Scientist: A threonine on a helix of the target, a RidA family protein from Paenibacillus contaminans, sits where the first and second helices of an 86-residue minibinder meet its surface.

The target is: MKEKGGTVSLKDQTVFTELPASRSFETDGCIYVSGQGGLDASTGEIVGPDIETQTIATMENIRAILAESGLDLDSIVKVNVYLSDRGLYQKFNEVYGTFFSAPYPARTTIYCDLNYELLVEIDAFAVRRQG

The starting binder is: SDAADRRRTKRILNRLMLRLYRMRYNAEEKGESIDDYDAVLSAAISMIRKGEDRETVIRILQEAVRNTKNPKVKAAIKQAIAALRQ

Backbone model:
Amino acid sequence: MKEKGGTVSLKDQTVFTELPASRSFETDGCIYVSGQGGLDASTGEIVGPDIETQTIATMENIRAILAESGLDLDSIVKVNVYLSDRGLYQKFNEVYGTFFSAPYPARTTIYCDLNYELLVEIDAFAVRRQG
Amino acid sequence: SDAADRRRTKRILNRLMLRLYRMRYNAEEKGESIDDYDAVLSAAISMIRKGEDRETVIRILQEAVRNTKNPKVKAAIKQAIAALRQ
Repeated sequence: MKEKGGTVSLKDQTVFTELPASRSFETDGCIYVSGQGGLDASTGEIVGPDIETQTIATMENIRAILAESGLDLDSIVKVNVYLSDRGLYQKFNEVYGTFFSAPYPARTTIYCDLNYELLVEIDAFAVRRQG
Repeated sequence: SDAADRRRTKRILNRLMLRLYRMRYNAEEKGESIDDYDAVLSAAISMIRKGEDRETVIRILQEAVRNTKNPKVKAAIKQAIAALRQ
């Protein structure tokens, strides 16, 4: 059960406690990207209530994290997708598909409750390649 | 390179899509027409899926500017064209 209606941002949280999770973690040429949602990176607020804007923001947040390691979305080999409702799949998939081209990453999609008012969360596994 | 240009073009089109979906949501909430948003969004998705090159994307977006009535949508398209030309 979500606590309150309306928009919840990361700024509304008390920030004196650090979270026990990295945004990404690289070991042995594998980059593990923590689950990202449709949050505006500069404000911490959910970008919009619709699946389309949240999917785009999620993918851009993943891209920004990978860019810190000199990588782009084409380094992703696996994603896990978490959707808050089965009715979101078709619109999600249409927008998600604009971020990749064949060969596509392996993908698992499940449905579950998400933090805040997120409709989608995605984690990613990328591989650094020579040259 | 051509590959780098195509990746950058996709990124600019994805940013245009984000801007248009946000504006579309606001317009729909106010009961305003969303036809221009949907037309440009459909074109952007199609160009991405076809892997259209930068010059083709600019040409299609320029045509979209001429065919778009909503000035907010026109401005968003023009901003994308400017980004593509940098």

Colleague: That is the target's Thr98. All structures and outcomes here are computed predictions, and real binding may differ. Each variant is compared with the incumbent, the best design so far.

Scientist: Could Ile48→Lys, in the binder's second helix, boost binding?

Colleague: No, predicted binding falls sharply. Ile48 rests against the target's Thr98, and with lysine no reliable bound arrangement emerges. Burying a charge there may be costly.

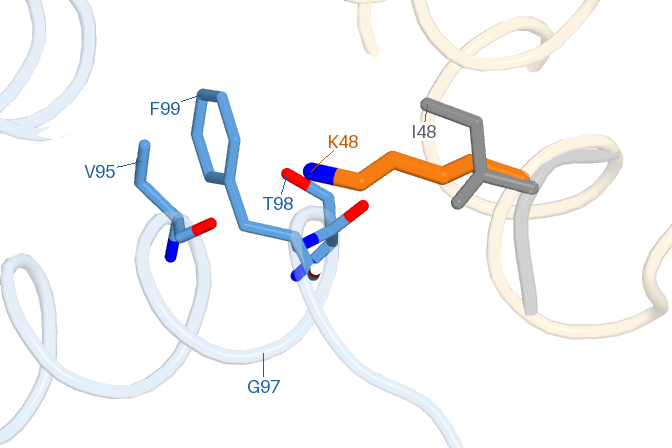
Ile48→Lys is overlaid on the earlier pose, with the old side chain gray, the new one orange, and target Val95, Gly97, Thr98 and Phe99 blue. Dashes in these pictures mark polar contacts in a single prediction; only those that persist from model to model count as bonds in the text.

Scientist: Is Arg11→Ser, in the first helix, expected to enhance or reduce affinity?

Colleague: It is expected to reduce it. Arginine lies against the target's Arg63 despite their like charges, while serine only grazes target Glu60. The long side chain's packing apparently outweighs the repulsion.

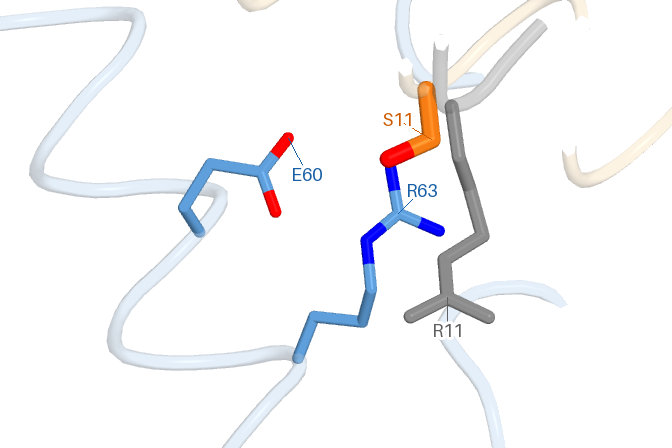
Arg11→Ser is shown with target Glu60 and Arg63.

Scientist: Following Asn14→Thr, a turn further along, how does the binder compare with the incumbent?

Colleague: It is predicted to bind comparably. Threonine keeps the contact with target Phe99 but loses asparagine's hydrogen bond to Thr98, and the binder's Met17 also leaves Thr98. Those interactions seem dispensable.

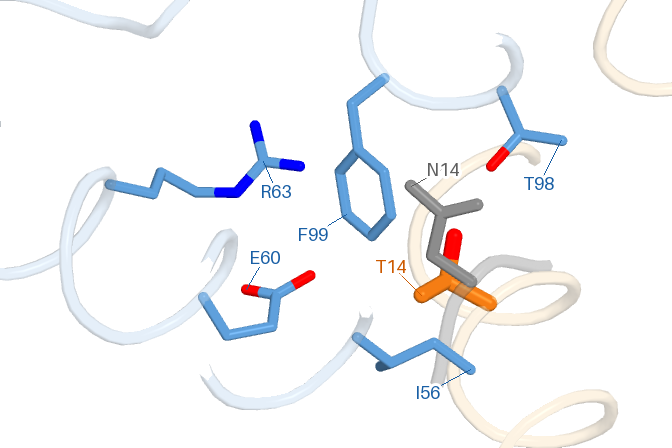
Asn14→Thr is shown with target residues including Thr98 and Phe99.

Scientist: What does Arg49→Lys, in the second helix, do to binding?

Colleague: Nothing notable; modelled binding holds steady. Arginine donates a hydrogen bond to the backbone of target Glu94, whereas lysine finds no lasting partner, so that bond probably adds little.

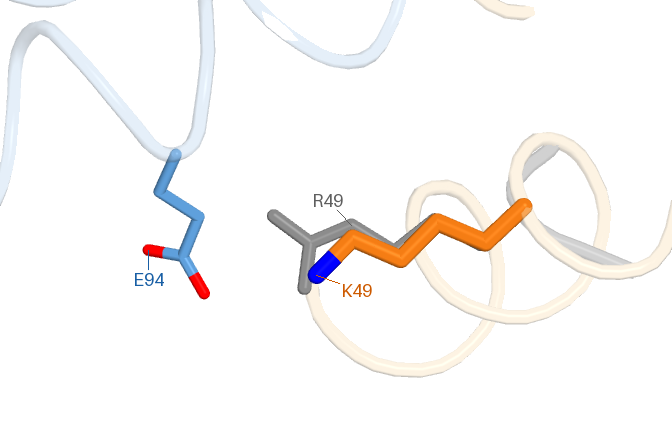
Arg49→Lys is shown with target Glu94.

Scientist: Suppose someone swaps in Ile45→Arg on that helix. Is that an upgrade?

Colleague: No, a large predicted downgrade. Isoleucine fits against the target's Glu94 and Thr98, while the arginine variant cannot be placed with confidence. Despite the nearby glutamate, compact hydrophobic packing seems to suit this spot better than a long, positive side chain.

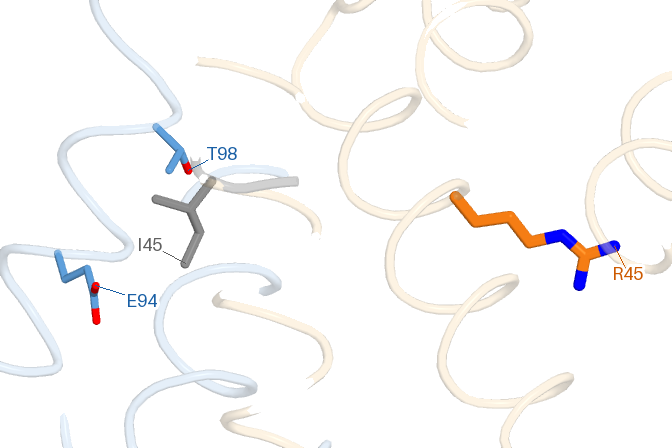
Ile45→Arg is overlaid on the earlier pose beside target Glu94 and Thr98.

Scientist: Could Leu18→Phe, in the first helix, boost binding?

Colleague: Yes, a boost is predicted, and this variant becomes the incumbent. Phenylalanine keeps leucine's contacts with target Thr53 and Ile56 and also reaches Val47 in a target loop. Covering more nonpolar surface plausibly explains the gain.

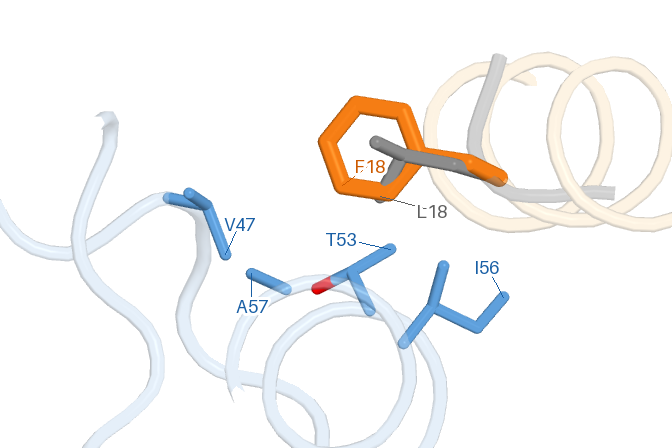
Leu18→Phe is shown with target Val47, Thr53, Ile56 and Ala57.

Scientist: Should Phe18→Trp enhance or reduce affinity?

Colleague: A severe reduction is expected. Phenylalanine spans the target's Val47, Thr53 and Ile56, but with tryptophan the binder's placement becomes uncertain. The double ring may be too bulky for the space.

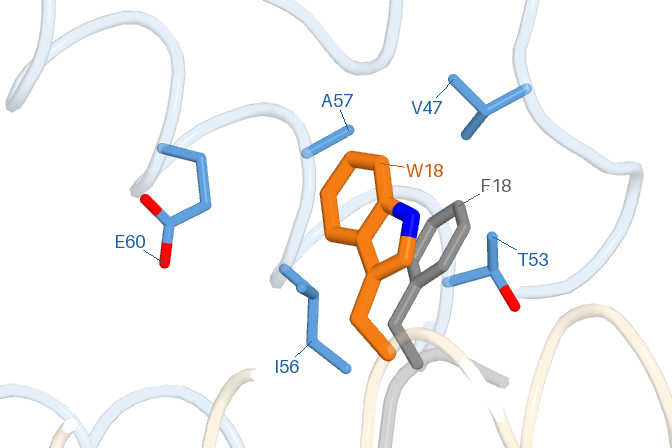
Phe18→Trp is shown with target Val47, Thr53, Ile56, Ala57 and Glu60.

Scientist: After Arg22→His, in the first helix, how does binding compare?

Colleague: It is computed to be about the same. Arginine leans on target Thr53, while histidine only brushes that residue and Val47, suggesting that close packing here is optional.

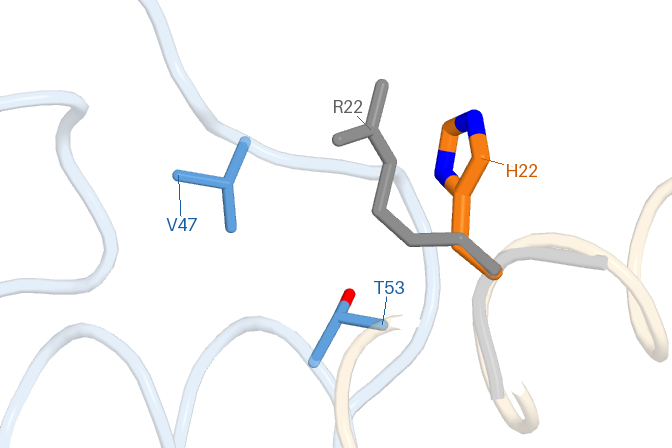
Arg22→His is shown with target Val47 and Thr53.

Scientist: What does Ile48→Arg do to binding?

Colleague: It greatly weakens predicted binding. Arginine still touches the target's Thr98 and adds a hydrogen bond to its backbone, but brings positive charge near target Arg63. The binder's Asn14 switches its hydrogen bond from Thr98 to target Glu60, and binder Arg11 and Met17 lose their packing against Arg63 and Thr98, respectively. As with lysine, a long, charged side chain seems to unsettle this region.

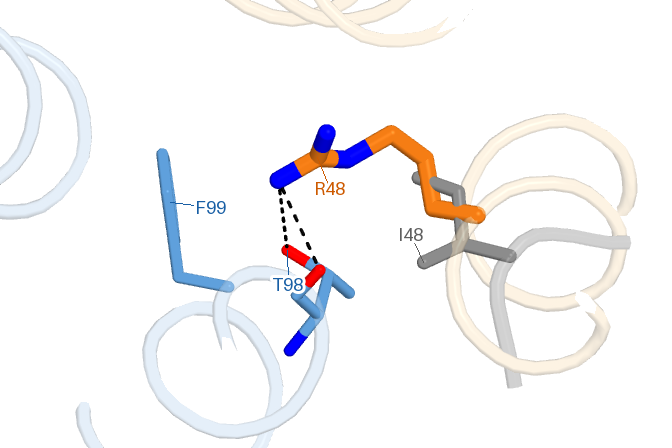
Ile48→Arg is shown with target Thr98 and Phe99.

Scientist: Would swapping in Phe18→Val be an upgrade?

Colleague: No, a steep downgrade is predicted. Valine reaches only target Ile56, and a new hydrogen bond from binder Arg22 to the backbone of target Val47 does not compensate. Size appears to matter here: valine is too small, leucine serviceable, phenylalanine better and tryptophan too large.

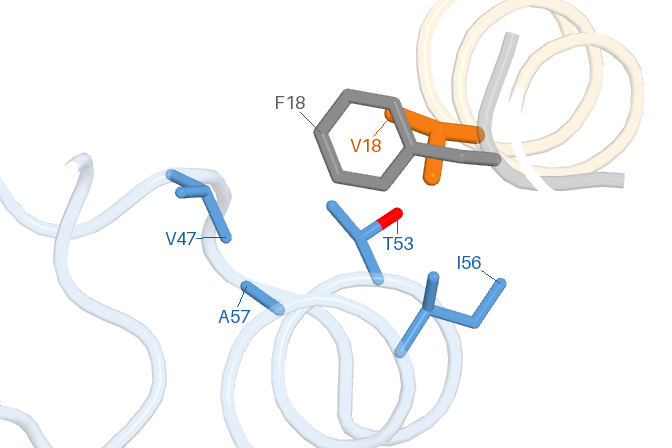
Phe18→Val is shown with target Val47, Thr53, Ile56 and Ala57.

Scientist: Could Tyr21→His, in the first helix, improve binding?

Colleague: No, it is predicted to reduce it. Tyrosine lies across the target's Glu52, Ile56 and Val95, while histidine retains only Glu52. The smaller, more polar ring probably leaves that hydrophobic patch poorly covered.

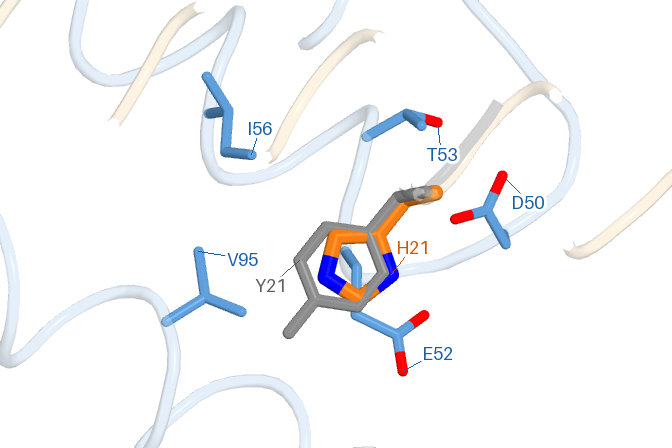
Tyr21→His is shown with target residues including Glu52, Ile56 and Val95.

Scientist: Is Arg19→Gln, on the same helix, affinity-enhancing or affinity-reducing?

Colleague: It is expected to be neither. That fits a position where neither side chain keeps in touch with the target.

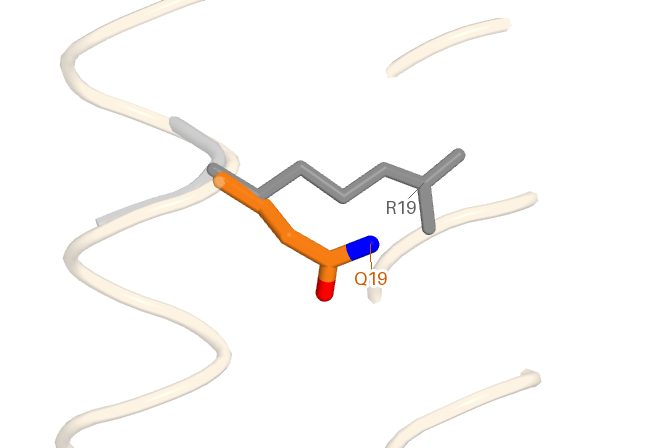
Arg19→Gln is shown with no target residue close enough to draw.

Scientist: Following Ile45→Pro, how does the binder compare with the incumbent?

Colleague: It is modelled to bind far worse. Proline keeps the contact with target Glu94 but loses Thr98. It also lacks the backbone amide hydrogen that helices rely on, so it may distort the second helix.

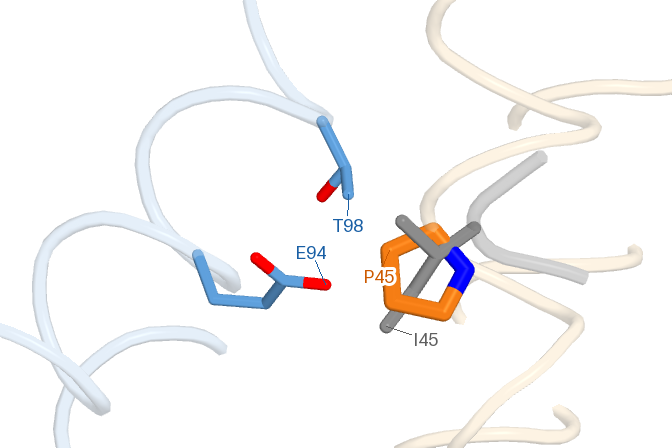
Ile45→Pro is shown with target Glu94 and Thr98.

Scientist: What does Arg7→Leu, early in the first helix, do?

Colleague: Predicted binding stays level. Arginine skims the target's Asp72, and leucine skims both Asp72 and Arg63. The position seems too peripheral for its charge to matter much.

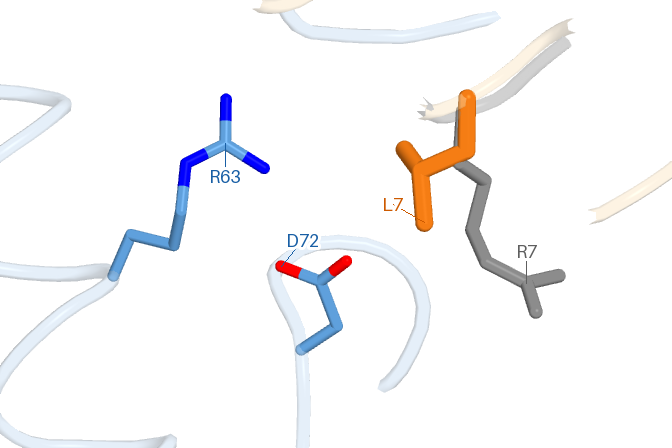
Arg7→Leu is shown with target Arg63 and Asp72.

Scientist: Suppose Tyr25→Met goes in, late in that helix. Is that an upgrade?

Colleague: No, a predicted downgrade. Both side chains contact Pro49 in a target loop, so the contacts alone don't explain it. Aromatic rings often stack well on proline, which flexible methionine may not match.

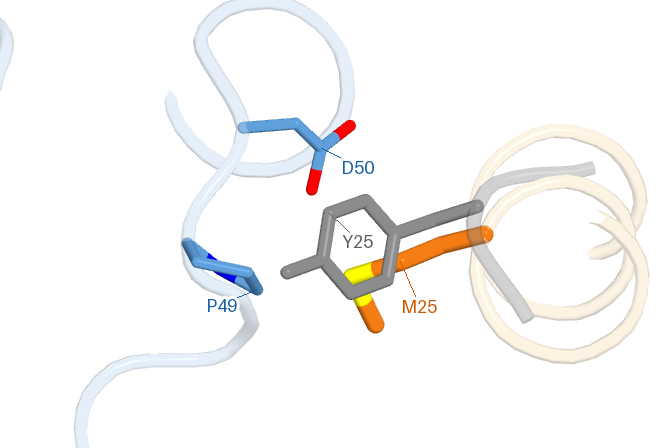
Tyr25→Met is shown with target Pro49 and Asp50.

Scientist: Could Ile45→Leu boost binding?

Colleague: No, computed binding drops. Leucine holds on to target Glu94 but loses Thr98. The binder's Met17 loses Thr98 too, although its Lys10 gains a hydrogen bond to that residue's backbone. Isoleucine branches closer to the backbone than leucine does, and that shape may fit better here.

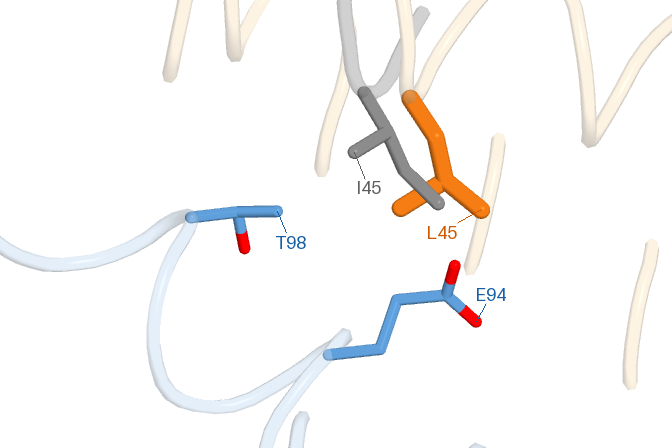
Ile45→Leu is shown with target Glu94 and Thr98.

Scientist: Is Asn14→His expected to enhance or reduce affinity?

Colleague: It is expected to enhance it, and this variant becomes the incumbent. Like asparagine, histidine hydrogen-bonds to target Thr98 and touches Phe99, but it also bonds to the Thr98 backbone and lies against that residue. The binder's Met17 loses its Thr98 contact. A ring that combines hydrogen bonding with packing seems to offer more than asparagine or threonine can.

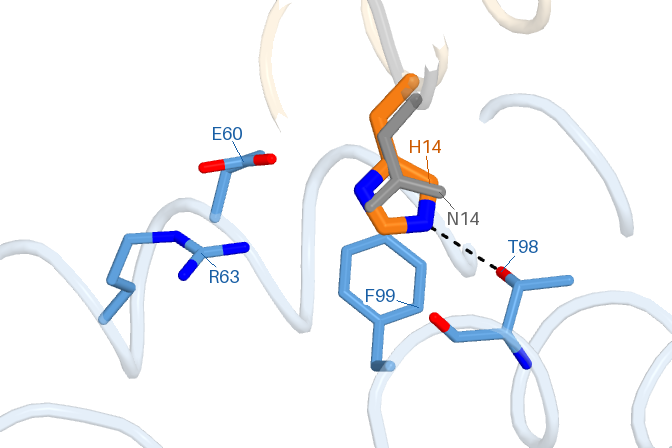
Asn14→His is shown with target Glu60, Arg63, Thr98 and Phe99.

Scientist: After Asp5→Glu, near the start of the first helix, how does binding compare?

Colleague: It is predicted to be comparable, so the incumbent stays. The charge is unchanged, and neither side chain makes lasting contact with the target.

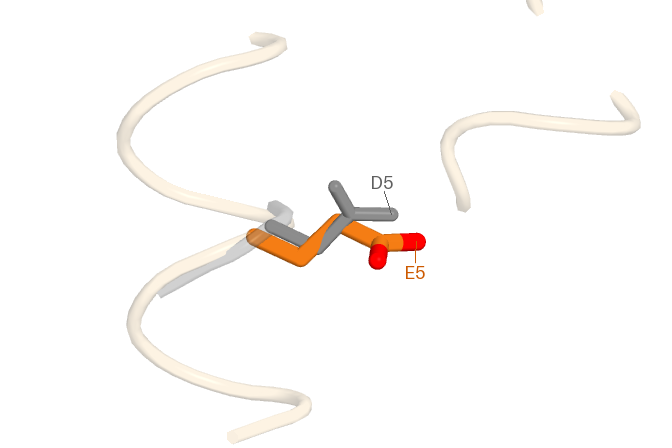
Asp5→Glu is shown with no target residue close enough to draw.

Scientist: Which design comes out best overall?

Colleague: The one carrying Leu18→Phe and Asn14→His, which has a confidently modelled interface and is predicted to bind far better than the start.

Its sequence is: SDAADRRRTKRILHRLMFRLYRMRYNAEEKGESIDDYDAVLSAAISMIRKGEDRETVIRILQEAVRNTKNPKVKAAIKQAIAALRQ

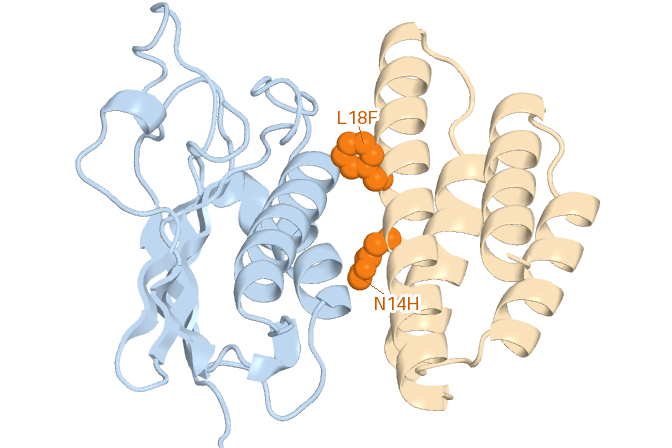
The final complex is shown with the target pale blue, the binder pale orange, and the side chains from Leu18→Phe and Asn14→His as orange spheres.

Scientist: So what does this target want from a binder?

Colleague: The predictions favor a row of rings along the binder's first helix. His14 supplies hydrogen bonds and packing at the target's Thr98 and rests on Phe99. Phe18 covers target Val47, Thr53 and Ile56, Tyr21 bridges target Glu52, Ile56 and Val95, and Tyr25 meets target Pro49. They also favor keeping the long Arg11 against target Arg63, and the hydrophobic Ile45 and Ile48 of the second helix against Thr98.

Binder positions 5, 7, 19, 22 and 49 tolerate the changes tried. The predictions argue against long, positive side chains at 45 or 48, proline or even leucine at 45, serine at 11, histidine at 21, methionine at 25, and a side chain as small as valine or as large as tryptophan at 18.